Scientist: The design is a minibinder of 65 residues, and its target is recombination protein RecR from Levilactobacillus brevis.

The target sequence is: MQYPEPIAQLIDGYMKLPGIGQKSATRLAFFTIDMAEDDVTAFSKALIAAKRDLHFCSICGNITEGDPCSICADKTRDQTHVLVVEQPKDIMVMEKMKEYHGLYHVLHGVMSPIEGKGPEDLNIASLINRLQQNPNIKEVIIATNATPEGEATAMYLSRLIKPAGIKVTRLAHGLSVGSDIEYADEMTLFKAVEGRTEM

The starting binder is: MKFSAEDLLEMLEEYRRLLERELAEVRNPRERAEEVKSFALMFAWFSEELPKAREEDRRERGRRQ

Here is the predicted structure of the unmutated complex.
Amino acid sequence: MQYPEPIAQLIDGYMKLPGIGQKSATRLAFFTIDMAEDDVTAFSKALIAAKRDLHFCSICGNITEGDPCSICADKTRDQTHVLVVEQPKDIMVMEKMKEYHGLYHVLHGVMSPIEGKGPEDLNIASLINRLQQNPNIKEVIIATNATPEGEATAMYLSRLIKPAGIKVTRLAHGLSVGSDIEYADEMTLFKAVEGRTEM
Amino acid sequence: MKFSAEDLLEMLEEYRRLLERELAEVRNPRERAEEVKSFALMFAWFSEELPKAREEDRRERGRRQ
């Protein structure tokens, strides 16, 4: 049995989301049909705006409407430290603790053989160029997750950056392997930054 | 941005030391198995890159001589 075309299209759309199978997508589709039209319109507009109005900051790779992003544009922040994260959402987690006042750089992933991602697929070349063009940057803190892939990426970055005379440190991990920054509480993150180690 | 064979060998040794430290801290058998699997995949990647780097190093020395 085929659903009416609008329902079928909703199901197909929801199924594109990670972790959403046919059963869940069908439930979401029928829930959507019962939503108030104003709520559906607002949701549609948010989807379109997110896709059309967001881009990656040309300096650090954060998700932003402007360019540079609000963090890169903020000259009151400590301009001598750059903290390197895997994804833009990791910046939000770090910012919640309100104890880190330096800049960020977003790699958009880690080296991952299973996903076919090598160093050239990451936002690394822009980091190297940024460091070359900004001699005020004195330390790079590598905050990739405490996973084998995150550690391999940290080792790779350290070997690229240290020859330029820039201090490279690794975020301290009070968490077991497999822990992500996204799920760590604010005090754990503060301790990880304070206990960072020189690589 | 390419590393020499020597750089890759040093990264492999550092990565081996990391595995030893991580396994010493993980006692749950399922977590240990997942950890070993993740490391094995990265070791395989490094292992495939090393012959390429050795061949490139050999070619580079030949061009300079």

How does it sit on the target?

Colleague: The prediction cannot place it with any certainty, so it has no dependable contacts to describe. All the structures and effects on binding we discuss are calculated, not measured in an experiment. Each candidate is made from the incumbent, the best design so far, and compared with it.

Scientist: What does L18H do, in the binder's first helix?

Colleague: It scores as poorly as the starting design. A hydrophobic leucine becomes a more polar histidine, but neither version settles on the target, and L18 stays.

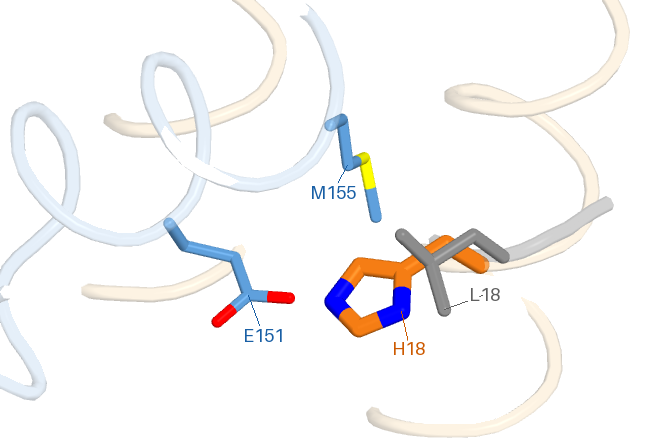
L18H near target E151 and M155, with the old binder laid onto the new pose, the old side chain gray, the new one orange and target residues blue. These views use one predicted model apiece and draw its polar contacts as dashes; the text counts only contacts that most of the models share.

Scientist: And M42G, in the second helix?

Colleague: The prediction is just as poor. Glycine removes a long nonpolar side chain and loosens the backbone. With the binder's position uncertain before and after, the tie says little about what methionine offers.

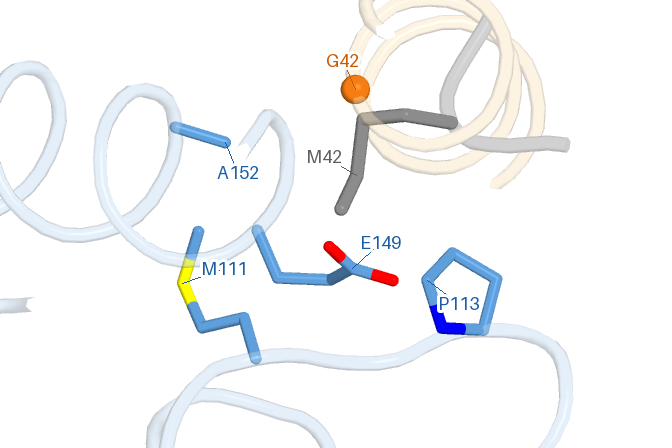
M42G with target M111, P113, E149 and A152.

Scientist: How about E14V, in the first helix?

Colleague: It comes out level with the start. Trading a negative charge for a small, branched hydrophobic group yields no reliable placement, so the replacement is dropped.

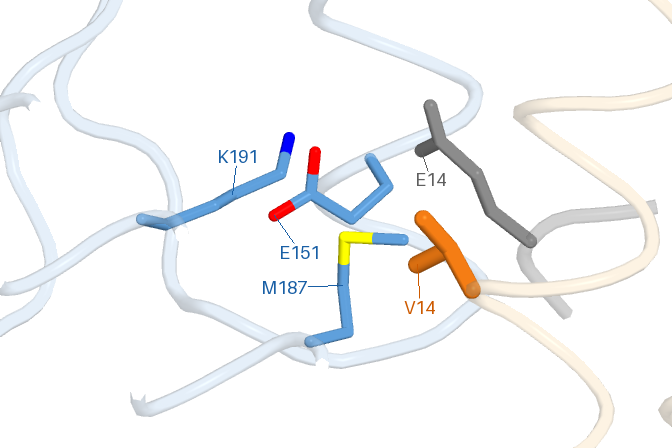
E14V near target E151, M187 and K191, with the old binder overlaid on the new pose.

Scientist: What happens with F39I/L41Y?

Colleague: That candidate scores no higher. The second helix loses an aromatic ring at one position and gains one at another, and how it meets the target remains unresolved.

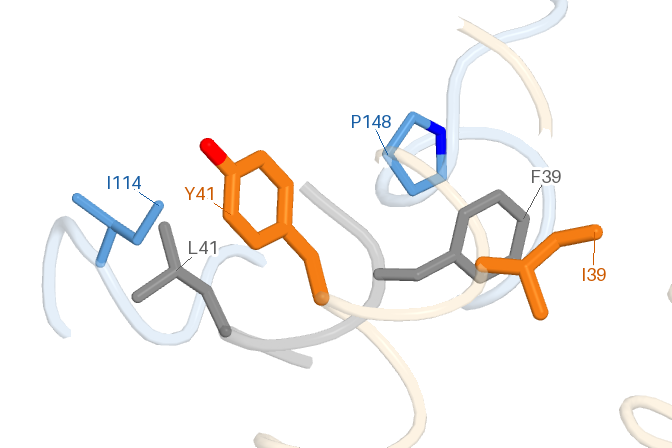
F39I/L41Y with target I114 and P148.

Scientist: E14F/E35I changes a residue in each helix. How does it fare?

Colleague: It ties with the starting design. Two acidic side chains become hydrophobic, but this added nonpolar surface does not produce a trustworthy interface.

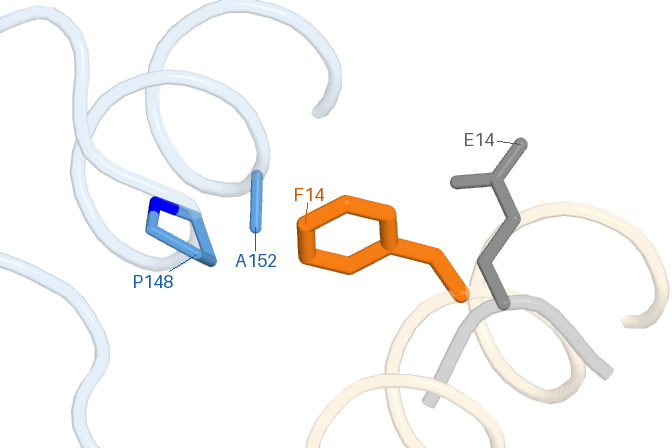
The E14F replacement near target P148 and A152, with the old binder overlaid on the new pose.

Scientist: And E10D/E14F, both in the first helix?

Colleague: The predicted result is equally poor. Position 10 keeps its charge on a shorter side chain, while position 14 swaps its charge for a ring. There is still no settled arrangement to interpret.

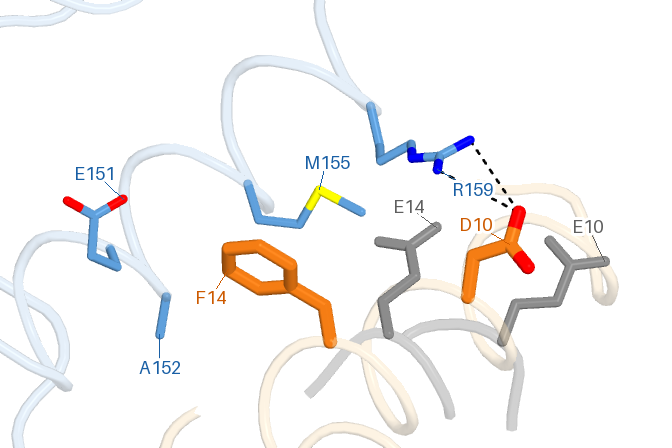
E10D/E14F with target E151, A152, M155 and R159.

Scientist: What about Y15F, in the same helix?

Colleague: It scores neither above nor below the start, which remains the incumbent. Only the tyrosine hydroxyl is removed, and the binder's placement is doubtful with or without it.

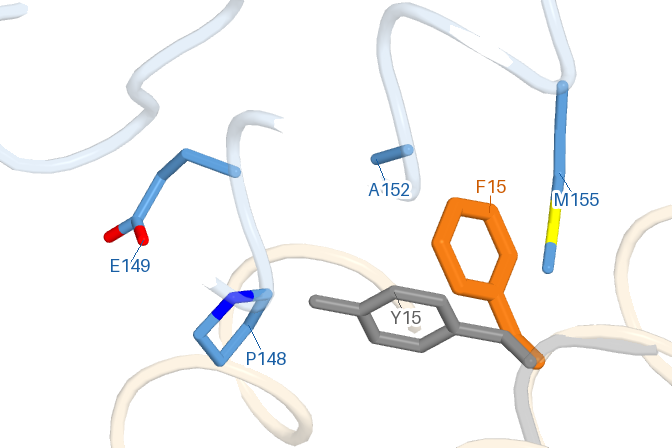
Y15F with target P148, E149, A152 and M155.

Scientist: What does E35L do, in the second helix?

Colleague: It comes out ahead in the prediction and becomes the incumbent. The binder now has a definite position, yet L35 makes no consistent contact with the target, so direct contacts do not explain the gain. Leucine favors helices and may steady this part of the binder. Hydrophobicity alone may not suffice, since isoleucine here brings no gain, although that candidate also carries E14F.

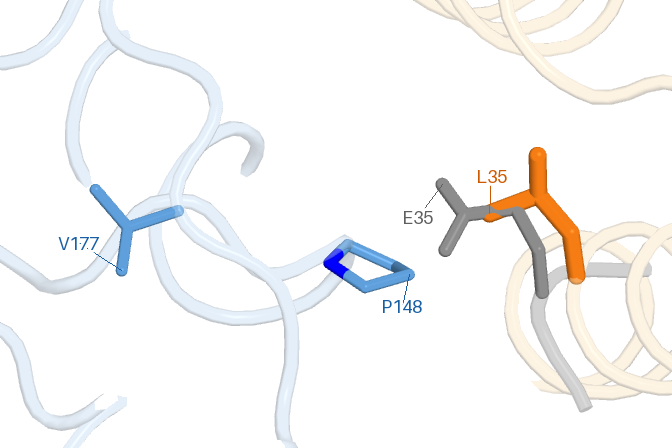
E35L with target P148 and V177.

Scientist: With L35 in place, what about L41P, further along that helix?

Colleague: It scores far above the incumbent and is carried forward. L41 rests against target I114, whereas P41 meets both P113 and I114. Elsewhere, binder Y15 loses its hydrogen bond to the backbone of target P148, and binder S38 loses contact with the same residue. Proline usually disrupts a helix, but here its compact ring, or a bend it imposes, may fit this nonpolar patch well enough to outweigh those losses.

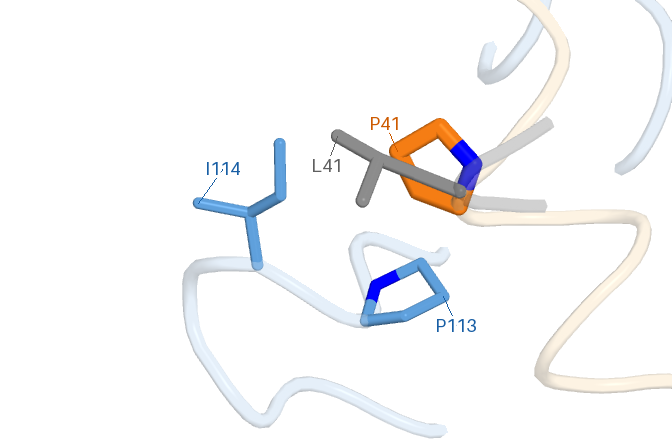
L41P with target P113 and I114.

Scientist: How does Y15F fare on the E35L/L41P background?

Colleague: This time it is expected to be a much weaker binder, so Y15 stays. Both rings lie against target P148, A152 and M155. Around them, binder L18 loses target M155, binder M1 gains target A125 and a backbone hydrogen bond to target Y156, and binder R21 reaches target M187. That suggests a shift in how the binder sits, but does not clearly explain so large a drop, especially as the incumbent already lacks the hydrogen bond to P148. A replacement that looks neutral in a poorly placed design can matter once there is an interface to lose.

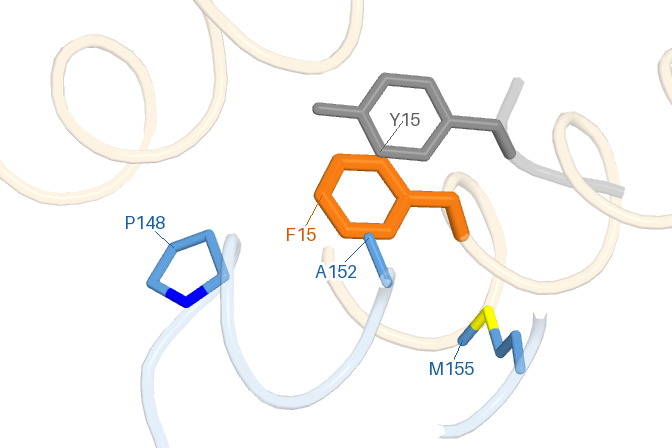
Y15F with target P148, A152 and M155.

Scientist: And F3R, in the loop at the binder's amino terminus?

Colleague: It falls far behind in the prediction. F3 nestles against target Y156, R159 and L160, while arginine only grazes Y156. A new contact between binder M11 and target M155 does not compensate. The likely cost is lost nonpolar packing, perhaps compounded by a positive charge close to target R159.

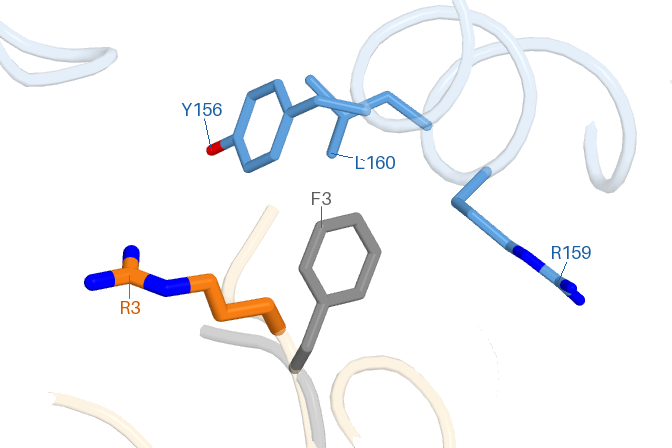
F3R with target Y156, R159 and L160.

Scientist: What about changing neighbors in the first helix, with E14V/Y15M?

Colleague: The pair scores far below the incumbent, and the binder can no longer be placed reliably. In the incumbent, E14 touches target M155 and forms a salt bridge with R159, while Y15 covers target P148, A152 and M155. Valine cannot make that bridge, and methionine lacks the flat ring. Either loss could matter, and this candidate cannot separate them.

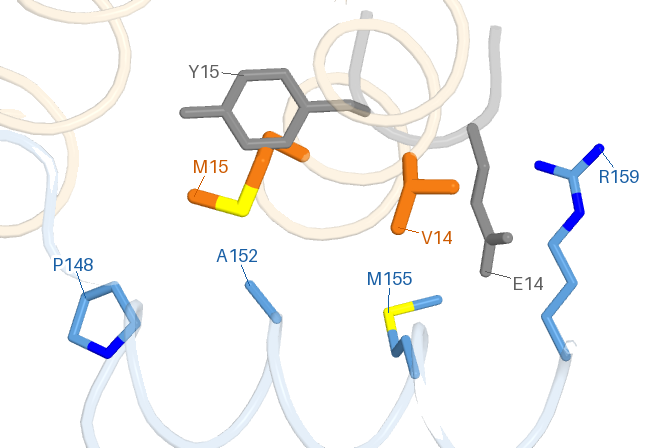
E14V/Y15M with target P148, A152, M155 and R159.

Scientist: How does F39Y do, in the second helix?

Colleague: It is predicted to be a weaker binder, and F39 is kept. Either ring contacts target P148, and the candidate even adds contacts from binder M1 to target A125 and from binder M11 to target M155. These leave the decline unexplained, though the hydroxyl may be poorly accommodated in a nonpolar setting.

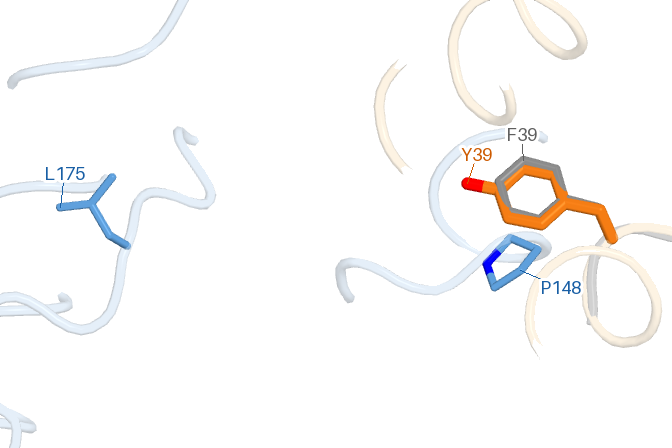
F39Y with target P148 and L175.

Scientist: What does E10D do by itself?

Colleague: It scores about the same, so the incumbent keeps E10. Both acids form a salt bridge with target R159, and aspartate also lies against that residue. The charge pairing appears to tolerate either side-chain length.

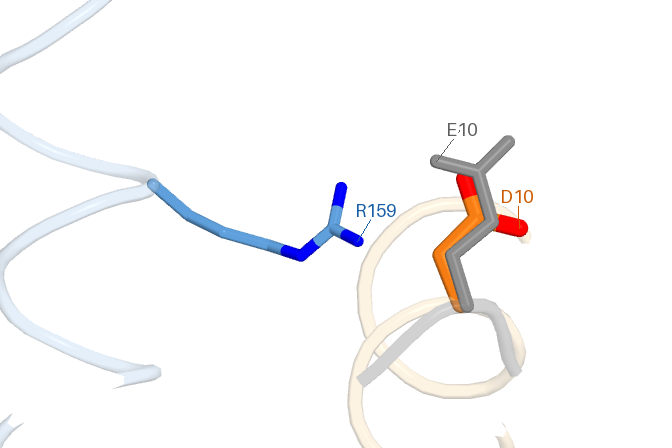
E10D with target R159.

Scientist: And F3L/L8Y, in the terminal loop and first helix?

Colleague: This candidate is expected to be a stronger binder, and both replacements join the incumbent. L3 keeps the contacts that phenylalanine makes with target Y156, R159 and L160. L8 has no lasting target contact, and Y8 only brushes Y156. Meanwhile, binder M1 gains target A125, and binder D7 settles against target R159 and forms a salt bridge. The binder's amino-terminal end may be seated better, but neither replacement can take the credit alone.

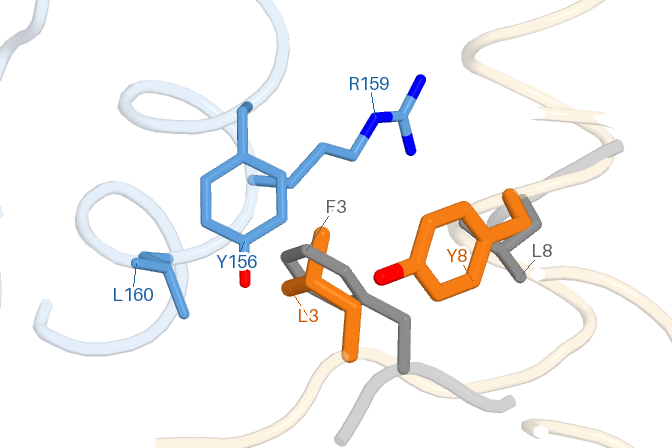
F3L/L8Y with target Y156, R159 and L160.

Scientist: From that design, what happens with Y15E?

Colleague: It comes out behind in the prediction. Glutamate still reaches target P148 and M155 but loses A152. The salt bridge from binder E14 to target R159 disappears, as does the contact from binder L18 to target M155. Binder M42 trades target M111 for P148, and binder M1 adds target L160. A charged group probably suits this nonpolar patch less well than tyrosine, and the disturbance seems to spread.

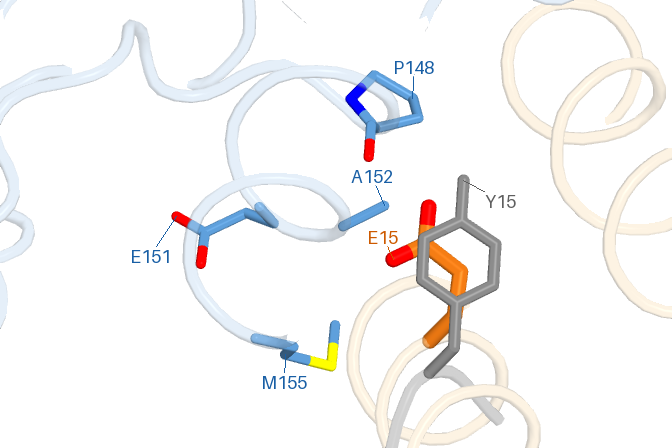
Y15E with target P148, E151, A152 and M155.

Scientist: What does M42G do in the current incumbent?

Colleague: Here it scores below the incumbent. M42 spans target M111, P113, E149 and A152, linking two stretches of the target chain, while glycine retains only a faint contact with P113. Binder W45 gains target Y156, and binder M1 moves from target A125 to L160, without making up the difference. The missing side chain probably leaves a gap, and glycine may also weaken the helix.

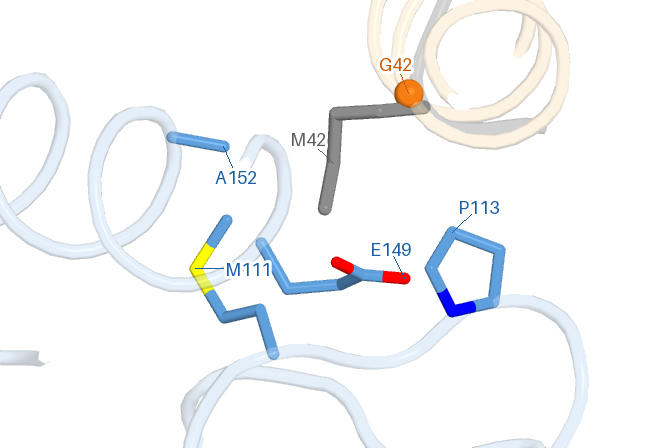
M42G with target M111, P113, E149 and A152.

Scientist: And L3Y, back in the terminal loop?

Colleague: The prediction is for a weaker binder, so L3 stays. Tyrosine keeps the contacts with target Y156, R159 and L160 and adds a hydrogen bond to the Y156 backbone. Binder M1 gains target L160, and binder M11 gains target A152. However, binder D7 and M11 no longer lie against target R159, and binder E14 loses its salt bridge to it. The larger, more polar side chain may gain its hydrogen bond at the expense of the arrangement around that arginine.

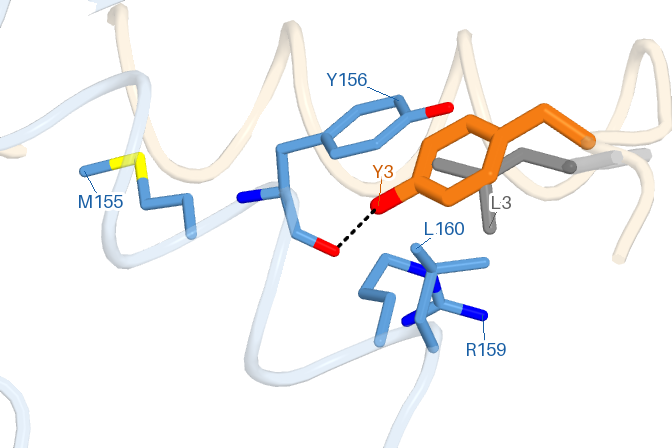
L3Y with target M155, Y156, R159 and L160.

Scientist: Which design comes out best overall?

Colleague: The one carrying F3L/L8Y/E35L/L41P. It scores far above the start, and its interface is predicted with confidence.

Its sequence is: MKLSAEDYLEMLEEYRRLLERELAEVRNPRERAELVKSFAPMFAWFSEELPKAREEDRRERGRRQ

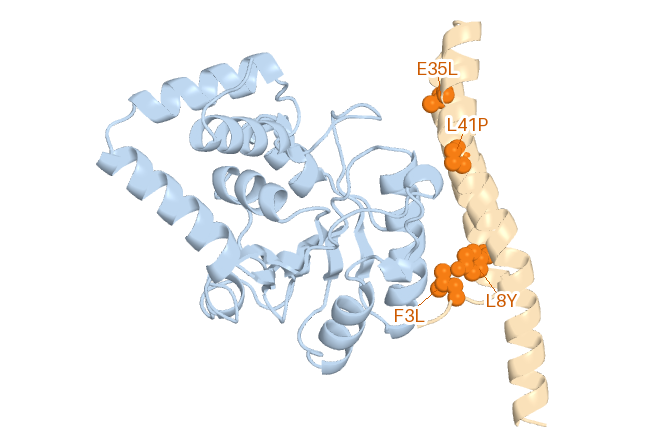
The whole final complex, with the target pale blue, the binder pale orange and the side chains that differ from the start as orange spheres.

Scientist: So what does this target want from a binder?

Colleague: The predictions favor broad nonpolar coverage, with acidic side chains around target R159. Binder D7, E10 and E14 supply those salt bridges, and either acid serves at position 10. Beside them, binder L3 and M11 cover the target helix bearing M155, Y156 and L160. Position 3 does best with a nonpolar side chain, with leucine preferred when paired with Y8. Position 15 favors tyrosine against target P148, A152 and M155.

On the binder's second helix, the predictions favor phenylalanine at 39 against target P148, proline at 41 against target P113 and I114, and methionine at 42 bridging the two patches. Leucine at 35 helps, apparently indirectly. Binder W45 covers target M111, P113 and P119, and binder F46 meets target A152, though no candidate varies either.

The replacements to avoid, according to these predictions, are arginine or tyrosine at 3, phenylalanine or glutamate at 15, the E14V/Y15M pair, tyrosine at 39 and glycine at 42. Even a hydroxyl needs judging by position, since it is favored on the ring at 15 and disfavored at 39.